# Redesigning an antibody Fv against glucose-inhibited division protein B

The target is glucose-inhibited division protein B from Gammaproteobacteria.

Target sequence: MKPLLAAALCTLLLTACGTNSGVVTLETLVDMQNEYHGERVATRGVVRTFEKPRHYWIEDDKLNRVALQPEDQLPALVGRTVRVVGTFSYTPSTGRIITIEQMELEL

Starting heavy (HC) and light (LC) chains, each numbered sequentially: VH: EVQLVQSGAEVKKPGESLKISCKGSGYGATPQHIGWVRQMPGKGLEWMGIINMQDGVTRYSPSFQGQVTISADKSISTAYLQWSSLKASDTAMYYCARDDVFLDNYDFWGQGTLVTVSS VL: DIQMTQSPSSLSASVGDRVTITCRASQSVTSILNWYQQKPGKAPKLLIYAASYLQSGVPSRFSGSGSGTDFTLTISSLQPEDFATYYCQQRRYVPWTFGQGTKVEVK

Here is the predicted structure of the unmutated complex.
Amino acid sequence: MKPLLAAALCTLLLTACGTNSGVVTLETLVDMQNEYHGERVATRGVVRTFEKPRHYWIEDDKLNRVALQPEDQLPALVGRTVRVVGTFSYTPSTGRIITIEQMELEL
Amino acid sequence: EVQLVQSGAEVKKPGESLKISCKGSGYGATPQHIGWVRQMPGKGLEWMGIINMQDGVTRYSPSFQGQVTISADKSISTAYLQWSSLKASDTAMYYCARDDVFLDNYDFWGQGTLVTVSS
Amino acid sequence: DIQMTQSPSSLSASVGDRVTITCRASQSVTSILNWYQQKPGKAPKLLIYAASYLQSGVPSRFSGSGSGTDFTLTISSLQPEDFATYYCQQRRYVPWTFGQGTKVEVK
Repeated sequence: MKPLLAAALCTLLLTACGTNSGVVTLETLVDMQNEYHGERVATRGVVRTFEKPRHYWIEDDKLNRVALQPEDQLPALVGRTVRVVGTFSYTPSTGRIITIEQMELEL
Repeated sequence: EVQLVQSGAEVKKPGESLKISCKGSGYGATPQHIGWVRQMPGKGLEWMGIINMQDGVTRYSPSFQGQVTISADKSISTAYLQWSSLKASDTAMYYCARDDVFLDNYDFWGQGTLVTVSS
Repeated sequence: DIQMTQSPSSLSASVGDRVTITCRASQSVTSILNWYQQKPGKAPKLLIYAASYLQSGVPSRFSGSGSGTDFTLTISSLQPEDFATYYCQQRRYVPWTFGQGTKVEVK
């Protein structure tokens, strides 16, 4: 009951850190950007945007940042915390990007 | 081309206030975040903090938290660094730099503003 | 805060020399490390980001290597315009600290 639920949560979190499933923090994605390259991830952060050129990213309170694509749903979400699922990629020339499959507002 | 143009050199006395500016111009020059970097005479570079030009949210190095104020006016693409009461130890060159959010670097720098604080 | 220690603090070199500068972080910054060049009276200029990626317009004689805590900037054949001070900066964790600098002087 209580101990089993705690163990399951720990296992899930560890699995998310070491595999292509589960929820990971932006901090972990930045720490392990080469390992997560090409992997499907779930993460969360505050949607930010800028102009010229227009682009969008999510960030946490420690300024870990991942760009989001495609951008069509993002204007309405600027300043909001979202949960996003998608394929993570990293190269030194493009930075960190999630190609969005699913996204939902988080309260 | 991106340009960050800083306000001119300042000569001040201890206890005076000061606000220096960093204005972005040119294609791609609307800065996303502007960082501020101090260089004391003959010393290295010190990261002071950063501001998001869109929403005004700031982060400070612990060494500078409460010592300076970083602010922005996005309508004129300008970031500011200000002191309410200058000290002689504030004598330094102050640079602004454009933060590349995706590549984690400072790719364009202002020319610097020399601040001299002497009695 | 992550301390960045550069070595040497200064060096004397001649045109044509191979110059190597090291930068050590007090804890891992992954590969999120930049190199800047600063000439007297001038603003810093970005040379290398992501530890080894050359900024556009920077000559190919500059190269960077390393990850984790130990990083190297190399100038394969020093040119007259390369006499300057070089700084590393980590961007993994706020505050985004600089090394103390390495001055490369004419022999």

All structures and binding outcomes here are computer predictions, not measurements.

## HC Asp55Arg + LC Ile32Val + LC Tyr93Asn

HC Asp55 forms a salt bridge with the target's Arg48 (residues without a chain label are the target's). LC Ile32 grazes Val30, Gln33 and Arg96, and LC Tyr93 hydrogen-bonds to Asp31. The predicted outcome is a large loss of affinity. No reliable complex emerges. Setting arginine against Arg48 may cause repulsion, though any of the swaps could contribute.

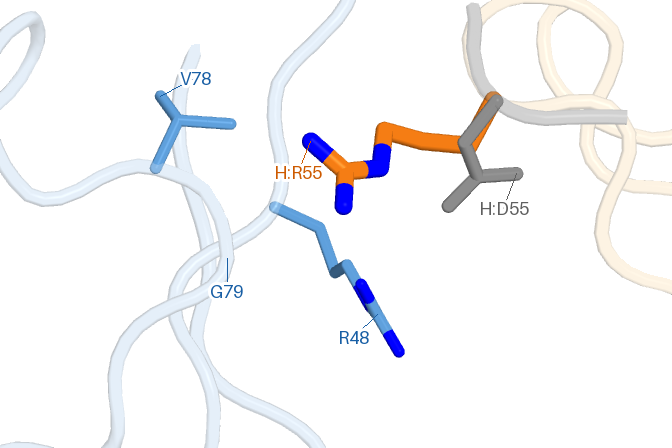
HC Asp55Arg near Arg48, Val78 and Gly79, with the old side chain gray, the new orange and target residues blue. These views use one predicted model apiece and draw its polar contacts as dashes; the description keeps to bonds found in a majority of the models.

## HC Arg59Ser

HC Arg59 hydrogen-bonds to the Asp61 backbone and rests against Leu63. The likely effect is that predicted binding gets neither stronger nor weaker. Serine makes no lasting contact, so arginine's interactions appear dispensable. The starting design stays.

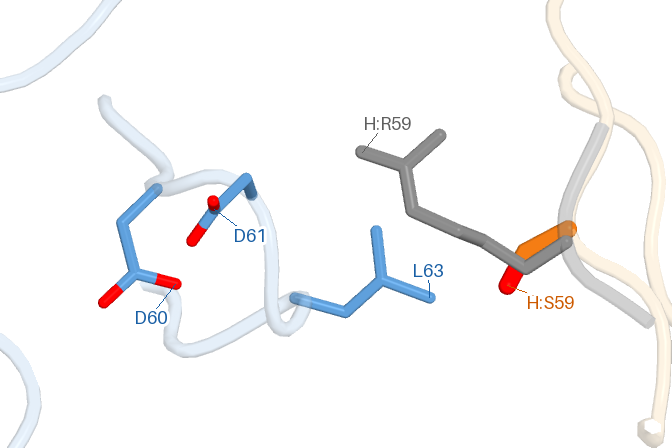
HC Arg59Ser with Asp60, Asp61 and Leu63.

## LC Tyr49Leu

Framework residue LC Tyr49 brushes Pro92 and Ser93. The candidate's modelled engagement with the target likely remains steady. Leucine still grazes Pro92, suggesting that this peripheral contact needs no ring. The swap is not kept.

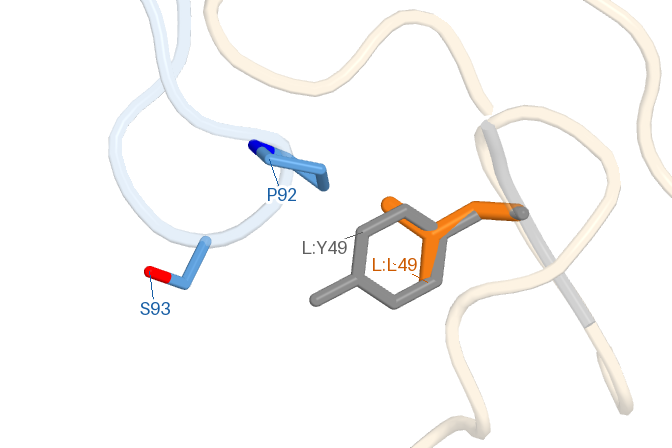
LC Tyr49Leu beside Pro92 and Ser93.

## LC Ile32Tyr + LC Tyr49Val

LC Ile32 lightly touches Val30, Gln33 and Arg96, while LC Tyr49 skims Pro92 and Ser93. According to the prediction, this candidate binds worse than the starting design. The new tyrosine packs and hydrogen-bonds at Val30 and Arg96 and also bonds to Gln33. However, valine loses contact, and LC Tyr93 loses its bond to Asp31. The gains may not repay that disturbance.

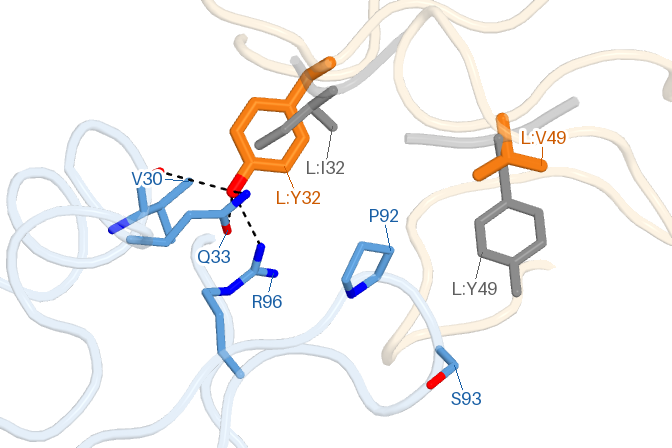
LC Ile32Tyr + LC Tyr49Val with Val30, Gln33, Pro92, Ser93 and Arg96.

## LC Ser31Asn + LC Val94Leu

LC Ser31 has no stable contact, and LC Val94 packs against Leu63. Were the binder to take on both swaps, predicted binding would improve. Asparagine hydrogen-bonds to Gln33 and Tyr90, and leucine covers Lys62 as well as Leu63. Extra reach may help at either site. This becomes the best design so far.

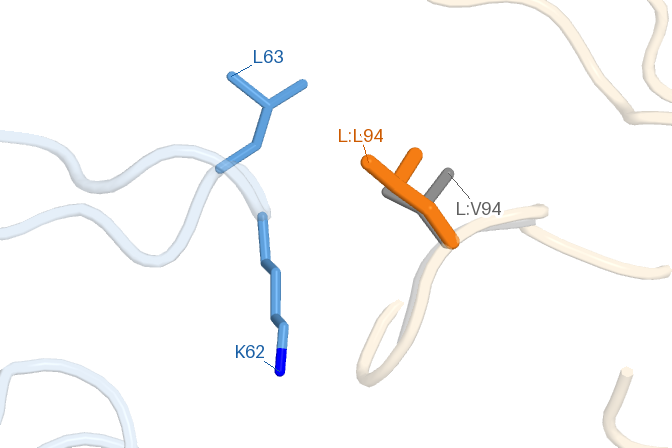
LC Val94Leu against Lys62 and Leu63.

## HC Asp55Glu + LC Arg92Leu + LC Leu94Pro

HC Asp55 pairs with Arg48, and LC Leu94 covers Lys62 and Leu63. LC Arg92 forms a salt bridge with Asp31, packs against Val30, and hydrogen-bonds to Asn64 and the Glu27 backbone. These swaps seem to hurt modelled binding badly. The complex cannot be placed confidently. Leucine cannot replace arginine's polar network, a plausible cause, though proline may also distort CDR-L3.

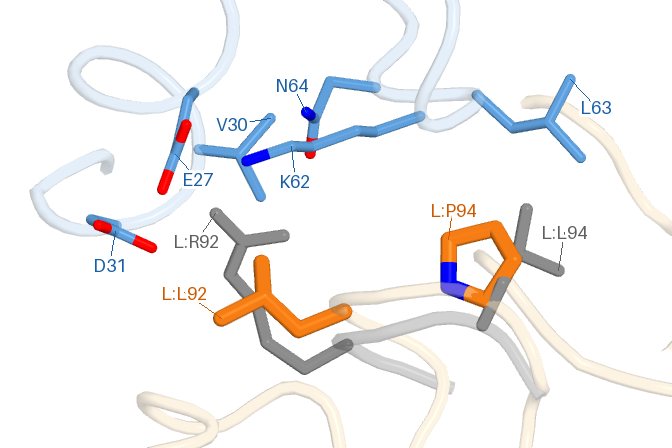
LC Arg92Leu + LC Leu94Pro with Glu27, Val30, Asp31, Lys62, Leu63 and Asn64.

## HC Leu103Tyr + HC Asp104Thr + LC Arg92Leu

HC Leu103 lies against Ser93 and Thr94, HC Asp104 pairs with Arg65 and Arg96, and LC Arg92 holds its network around Asp31. The prediction is a large drop in affinity. Again the binding geometry is unresolved. Removing charged partners from both chains probably costs too much.

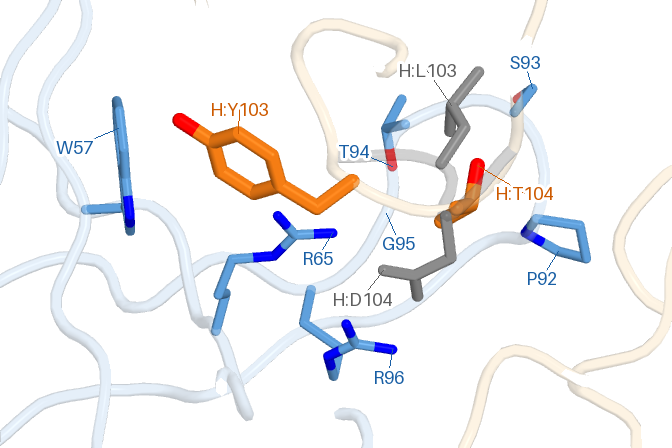
HC Leu103Tyr + HC Asp104Thr, overlaid on the earlier design's pose, near Arg65, Ser93, Thr94 and Arg96.

## HC Phe102Asp

In CDR-H3, HC Phe102 packs against His55, Trp57 and Ala67. The predicted effect is stronger binding. Aspartate touches and hydrogen-bonds to His55, while HC Val101 gains packing against Phe50. A small polar partner may suit the histidine and let the loop settle. This candidate is now the best design so far.

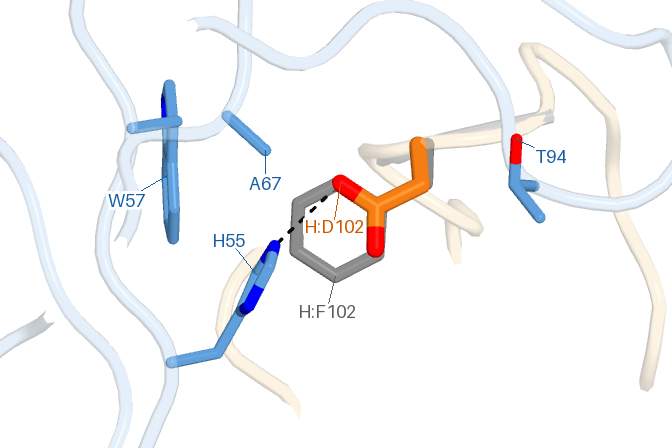
HC Phe102Asp with His55, Trp57, Ala67 and Thr94.

## HC Asp99His + LC Ala50Pro

HC Asp99 forms a salt bridge with Arg65, and LC Ala50 grazes Tyr90 and Pro92. Engagement is expected to fade sharply. Histidine offers Arg65 only a hydrogen bond. Proline packs against Pro92, but HC Val101 loses Phe50 and LC Asn31 loses Tyr90. Both the missing charge and a stiffened CDR-L2 could be responsible.

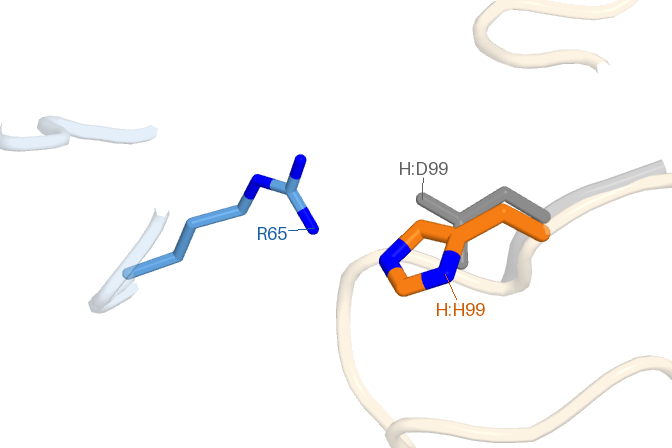
HC Asp99His beside Arg65.

## HC Gln32Met

HC Gln32, in CDR-H1, rests on Phe50. According to the prediction, the candidate binds about as well as the best design so far. Methionine only skims Phe50, and HC Leu103 slips off Ser93, so both contacts seem minor. The swap is dropped.

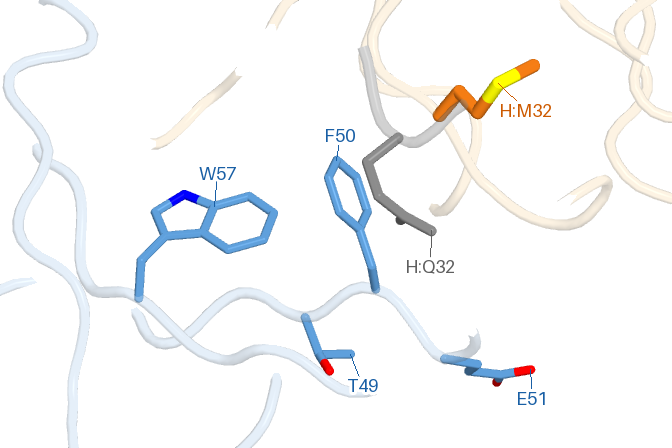
HC Gln32Met with Thr49, Phe50, Glu51 and Trp57.

## HC Asp55Ala + HC Asp99Asn + LC Tyr53Gly

HC Asp55 and HC Asp99 pair with Arg48 and Arg65 respectively, and LC Tyr53 lies against Pro92 and Ser93. With these swaps, the expected result would be a severe loss of binding. No dependable pose is found. Neutralizing two acids that face arginines is a likely reason, although the lost ring may matter too.

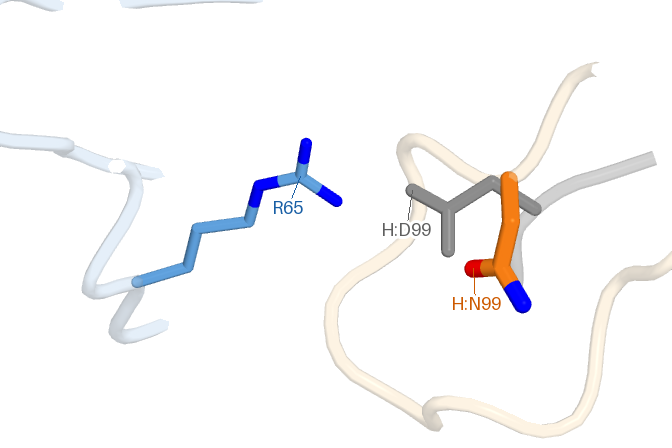
HC Asp99Asn next to Arg65.

## HC Asp55Tyr + HC Asp102Gly

HC Asp55 pairs with Arg48, and HC Asp102 bonds to His55. The swaps appear to hurt predicted binding greatly. Tyrosine packs against Arg48 and Val78, and HC Gln32 gains a bond to the Thr49 backbone, but glycine merely brushes Thr94 and Gly95. HC Val101 loses Phe50 and its backbone bond to Arg65, and HC Arg59 leaves Leu63. Glycine may have loosened CDR-H3.

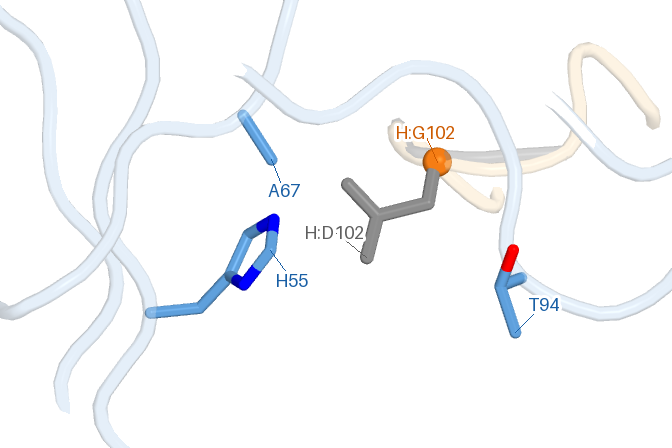
HC Asp102Gly with His55, Ala67 and Thr94.

## LC Ala50Met + LC Leu94Tyr

LC Ala50 skims Tyr90 and Pro92, while LC Leu94 packs against Lys62 and Leu63. The predicted outcome is much weaker affinity. Methionine only grazes Tyr90 and Arg96, and tyrosine abandons Leu63, just brushing Lys62. Either side chain may be too bulky to seat well.

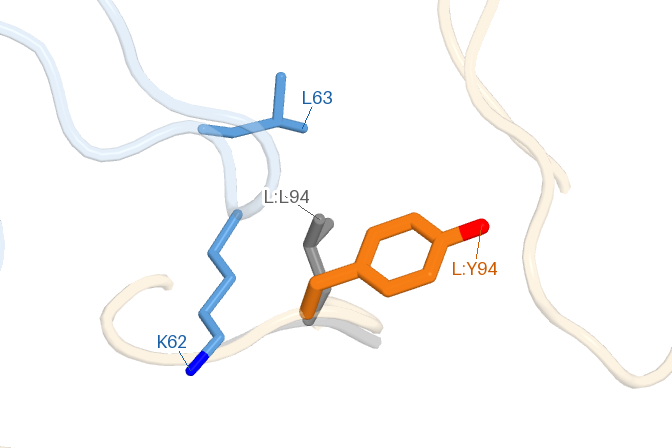
LC Leu94Tyr near Lys62 and Leu63.

## HC Gln32Gly + HC His33Tyr + LC Tyr53Thr

HC Gln32 rests on Phe50, HC His33 now only grazes Arg65, and LC Tyr53 covers Pro92 and Ser93. The computed effect is tighter binding. The new tyrosine packs against Trp57, Glu59, Leu63 and Arg65 and hydrogen-bonds to Glu59. Glycine and threonine keep only faint contacts, while LC Ala50 settles onto Pro92. HC Val101 loses Phe50 and its backbone bond to Arg65, and HC Asp104 loses its Arg65 salt bridge. Tyrosine's broad coverage plausibly outweighs these losses, though it is not tested alone. All three swaps are carried forward.

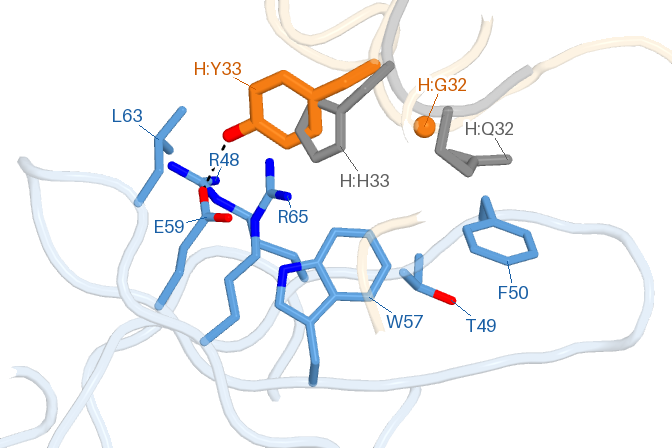
HC His33Tyr + HC Gln32Gly with Phe50, Trp57, Glu59, Leu63 and Arg65.

## HC Asp55Ser + HC Asp100Asn

HC Asp55 pairs with Arg48, whereas HC Asp100 has no regular partner. Modelled engagement likely holds steady. Neither new residue makes lasting contact, and HC Arg59 leaves Leu63. The Arg48 salt bridge thus seems expendable here, cautioning against blaming its loss for earlier declines. Neither swap is kept.

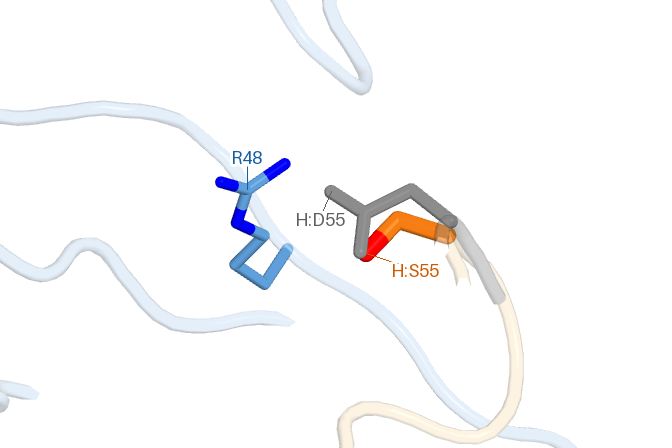
HC Asp55Ser beside Arg48.

## HC Ala29Ser + HC Asn52Tyr + HC Gly56Ser

HC Asn52 brushes Arg48 and Glu59, while HC Ala29 and HC Gly56 make no consistent contact. The candidate is predicted to bind much like the best design so far, which stays. Tyrosine packs against Arg48 and Trp57 and bonds to the Thr49 backbone, and HC Ser29 grazes Lys52. These added contacts leave the flat result unexplained.

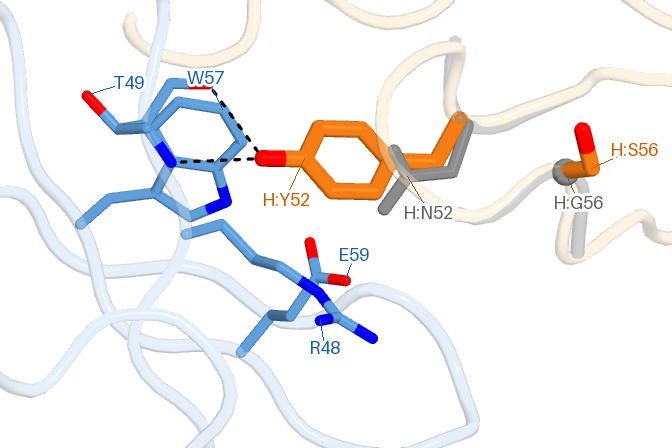
HC Asn52Tyr + HC Gly56Ser with Arg48, Thr49, Trp57 and Glu59.

## HC Gln54Ser + LC Tyr49Gln + LC Ala50Leu

HC Gln54 grazes Thr49, LC Tyr49 skims Pro92 and Ser93, and LC Ala50 packs against Pro92. Adopting these swaps would weaken predicted binding. Serine loses contact, glutamine brushes Pro92, leucine still packs there, and LC Thr30 gains contact with Asp31. The contacts give no clear cause.

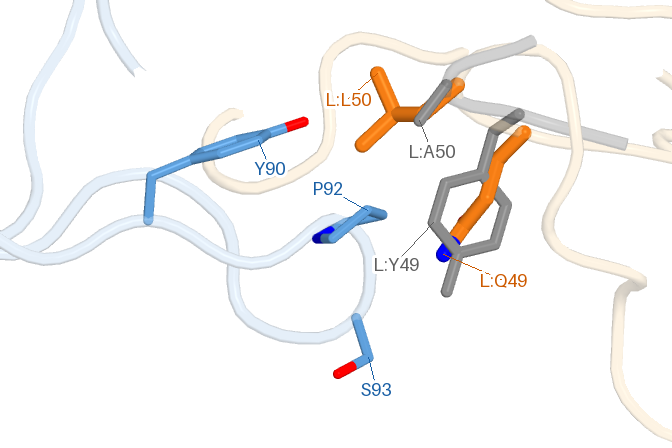
LC Ala50Leu + LC Tyr49Gln with Tyr90, Pro92 and Ser93.

## The final design and what the target wants

The best design overall carries HC Gln32Gly + HC His33Tyr + HC Phe102Asp + LC Ser31Asn + LC Tyr53Thr + LC Val94Leu. It is predicted to bind far better than the start, with a confidently modelled interface.

Final sequences: VH: EVQLVQSGAEVKKPGESLKISCKGSGYGATPGYIGWVRQMPGKGLEWMGIINMQDGVTRYSPSFQGQVTISADKSISTAYLQWSSLKASDTAMYYCARDDVDLDNYDFWGQGTLVTVSS VL: DIQMTQSPSSLSASVGDRVTITCRASQSVTNILNWYQQKPGKAPKLLIYAASTLQSGVPSRFSGSGSGTDFTLTISSLQPEDFATYYCQQRRYLPWTFGQGTKVEVK

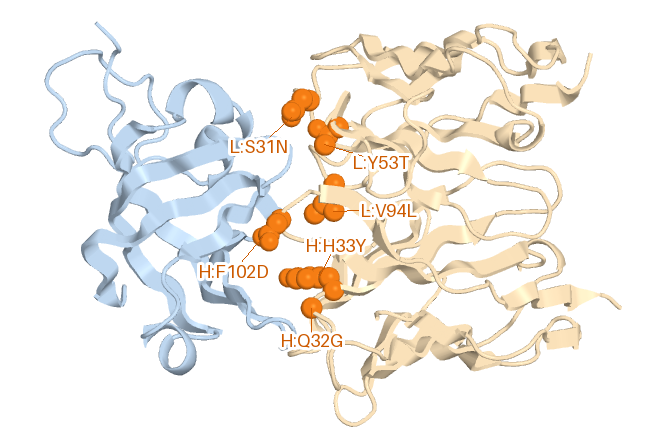
The final complex, with the target pale blue, the binder pale orange and changed side chains as orange spheres.

The predictions favor complementary charges: HC Asp99 for Arg65, HC Asp104 for Arg96 and LC Arg92 for Asp31. They also favor tyrosine at HC 33 across Trp57, Glu59, Leu63 and Arg65, a medium aliphatic side chain at LC 94 over Leu63, and an amide at LC 31 reaching Gln33 and Tyr90. The only improvement isolated to one swap is aspartate in place of phenylalanine at HC 102, facing His55.

HC 32, HC 59 and LC 49 appear more forgiving, and HC 55 tolerates serine in the final design. The predictions discourage removing the three key charges, enlarging LC Ala50, putting proline or tyrosine at LC 94, or placing glycine at HC 102, although each of these is tested only alongside other swaps.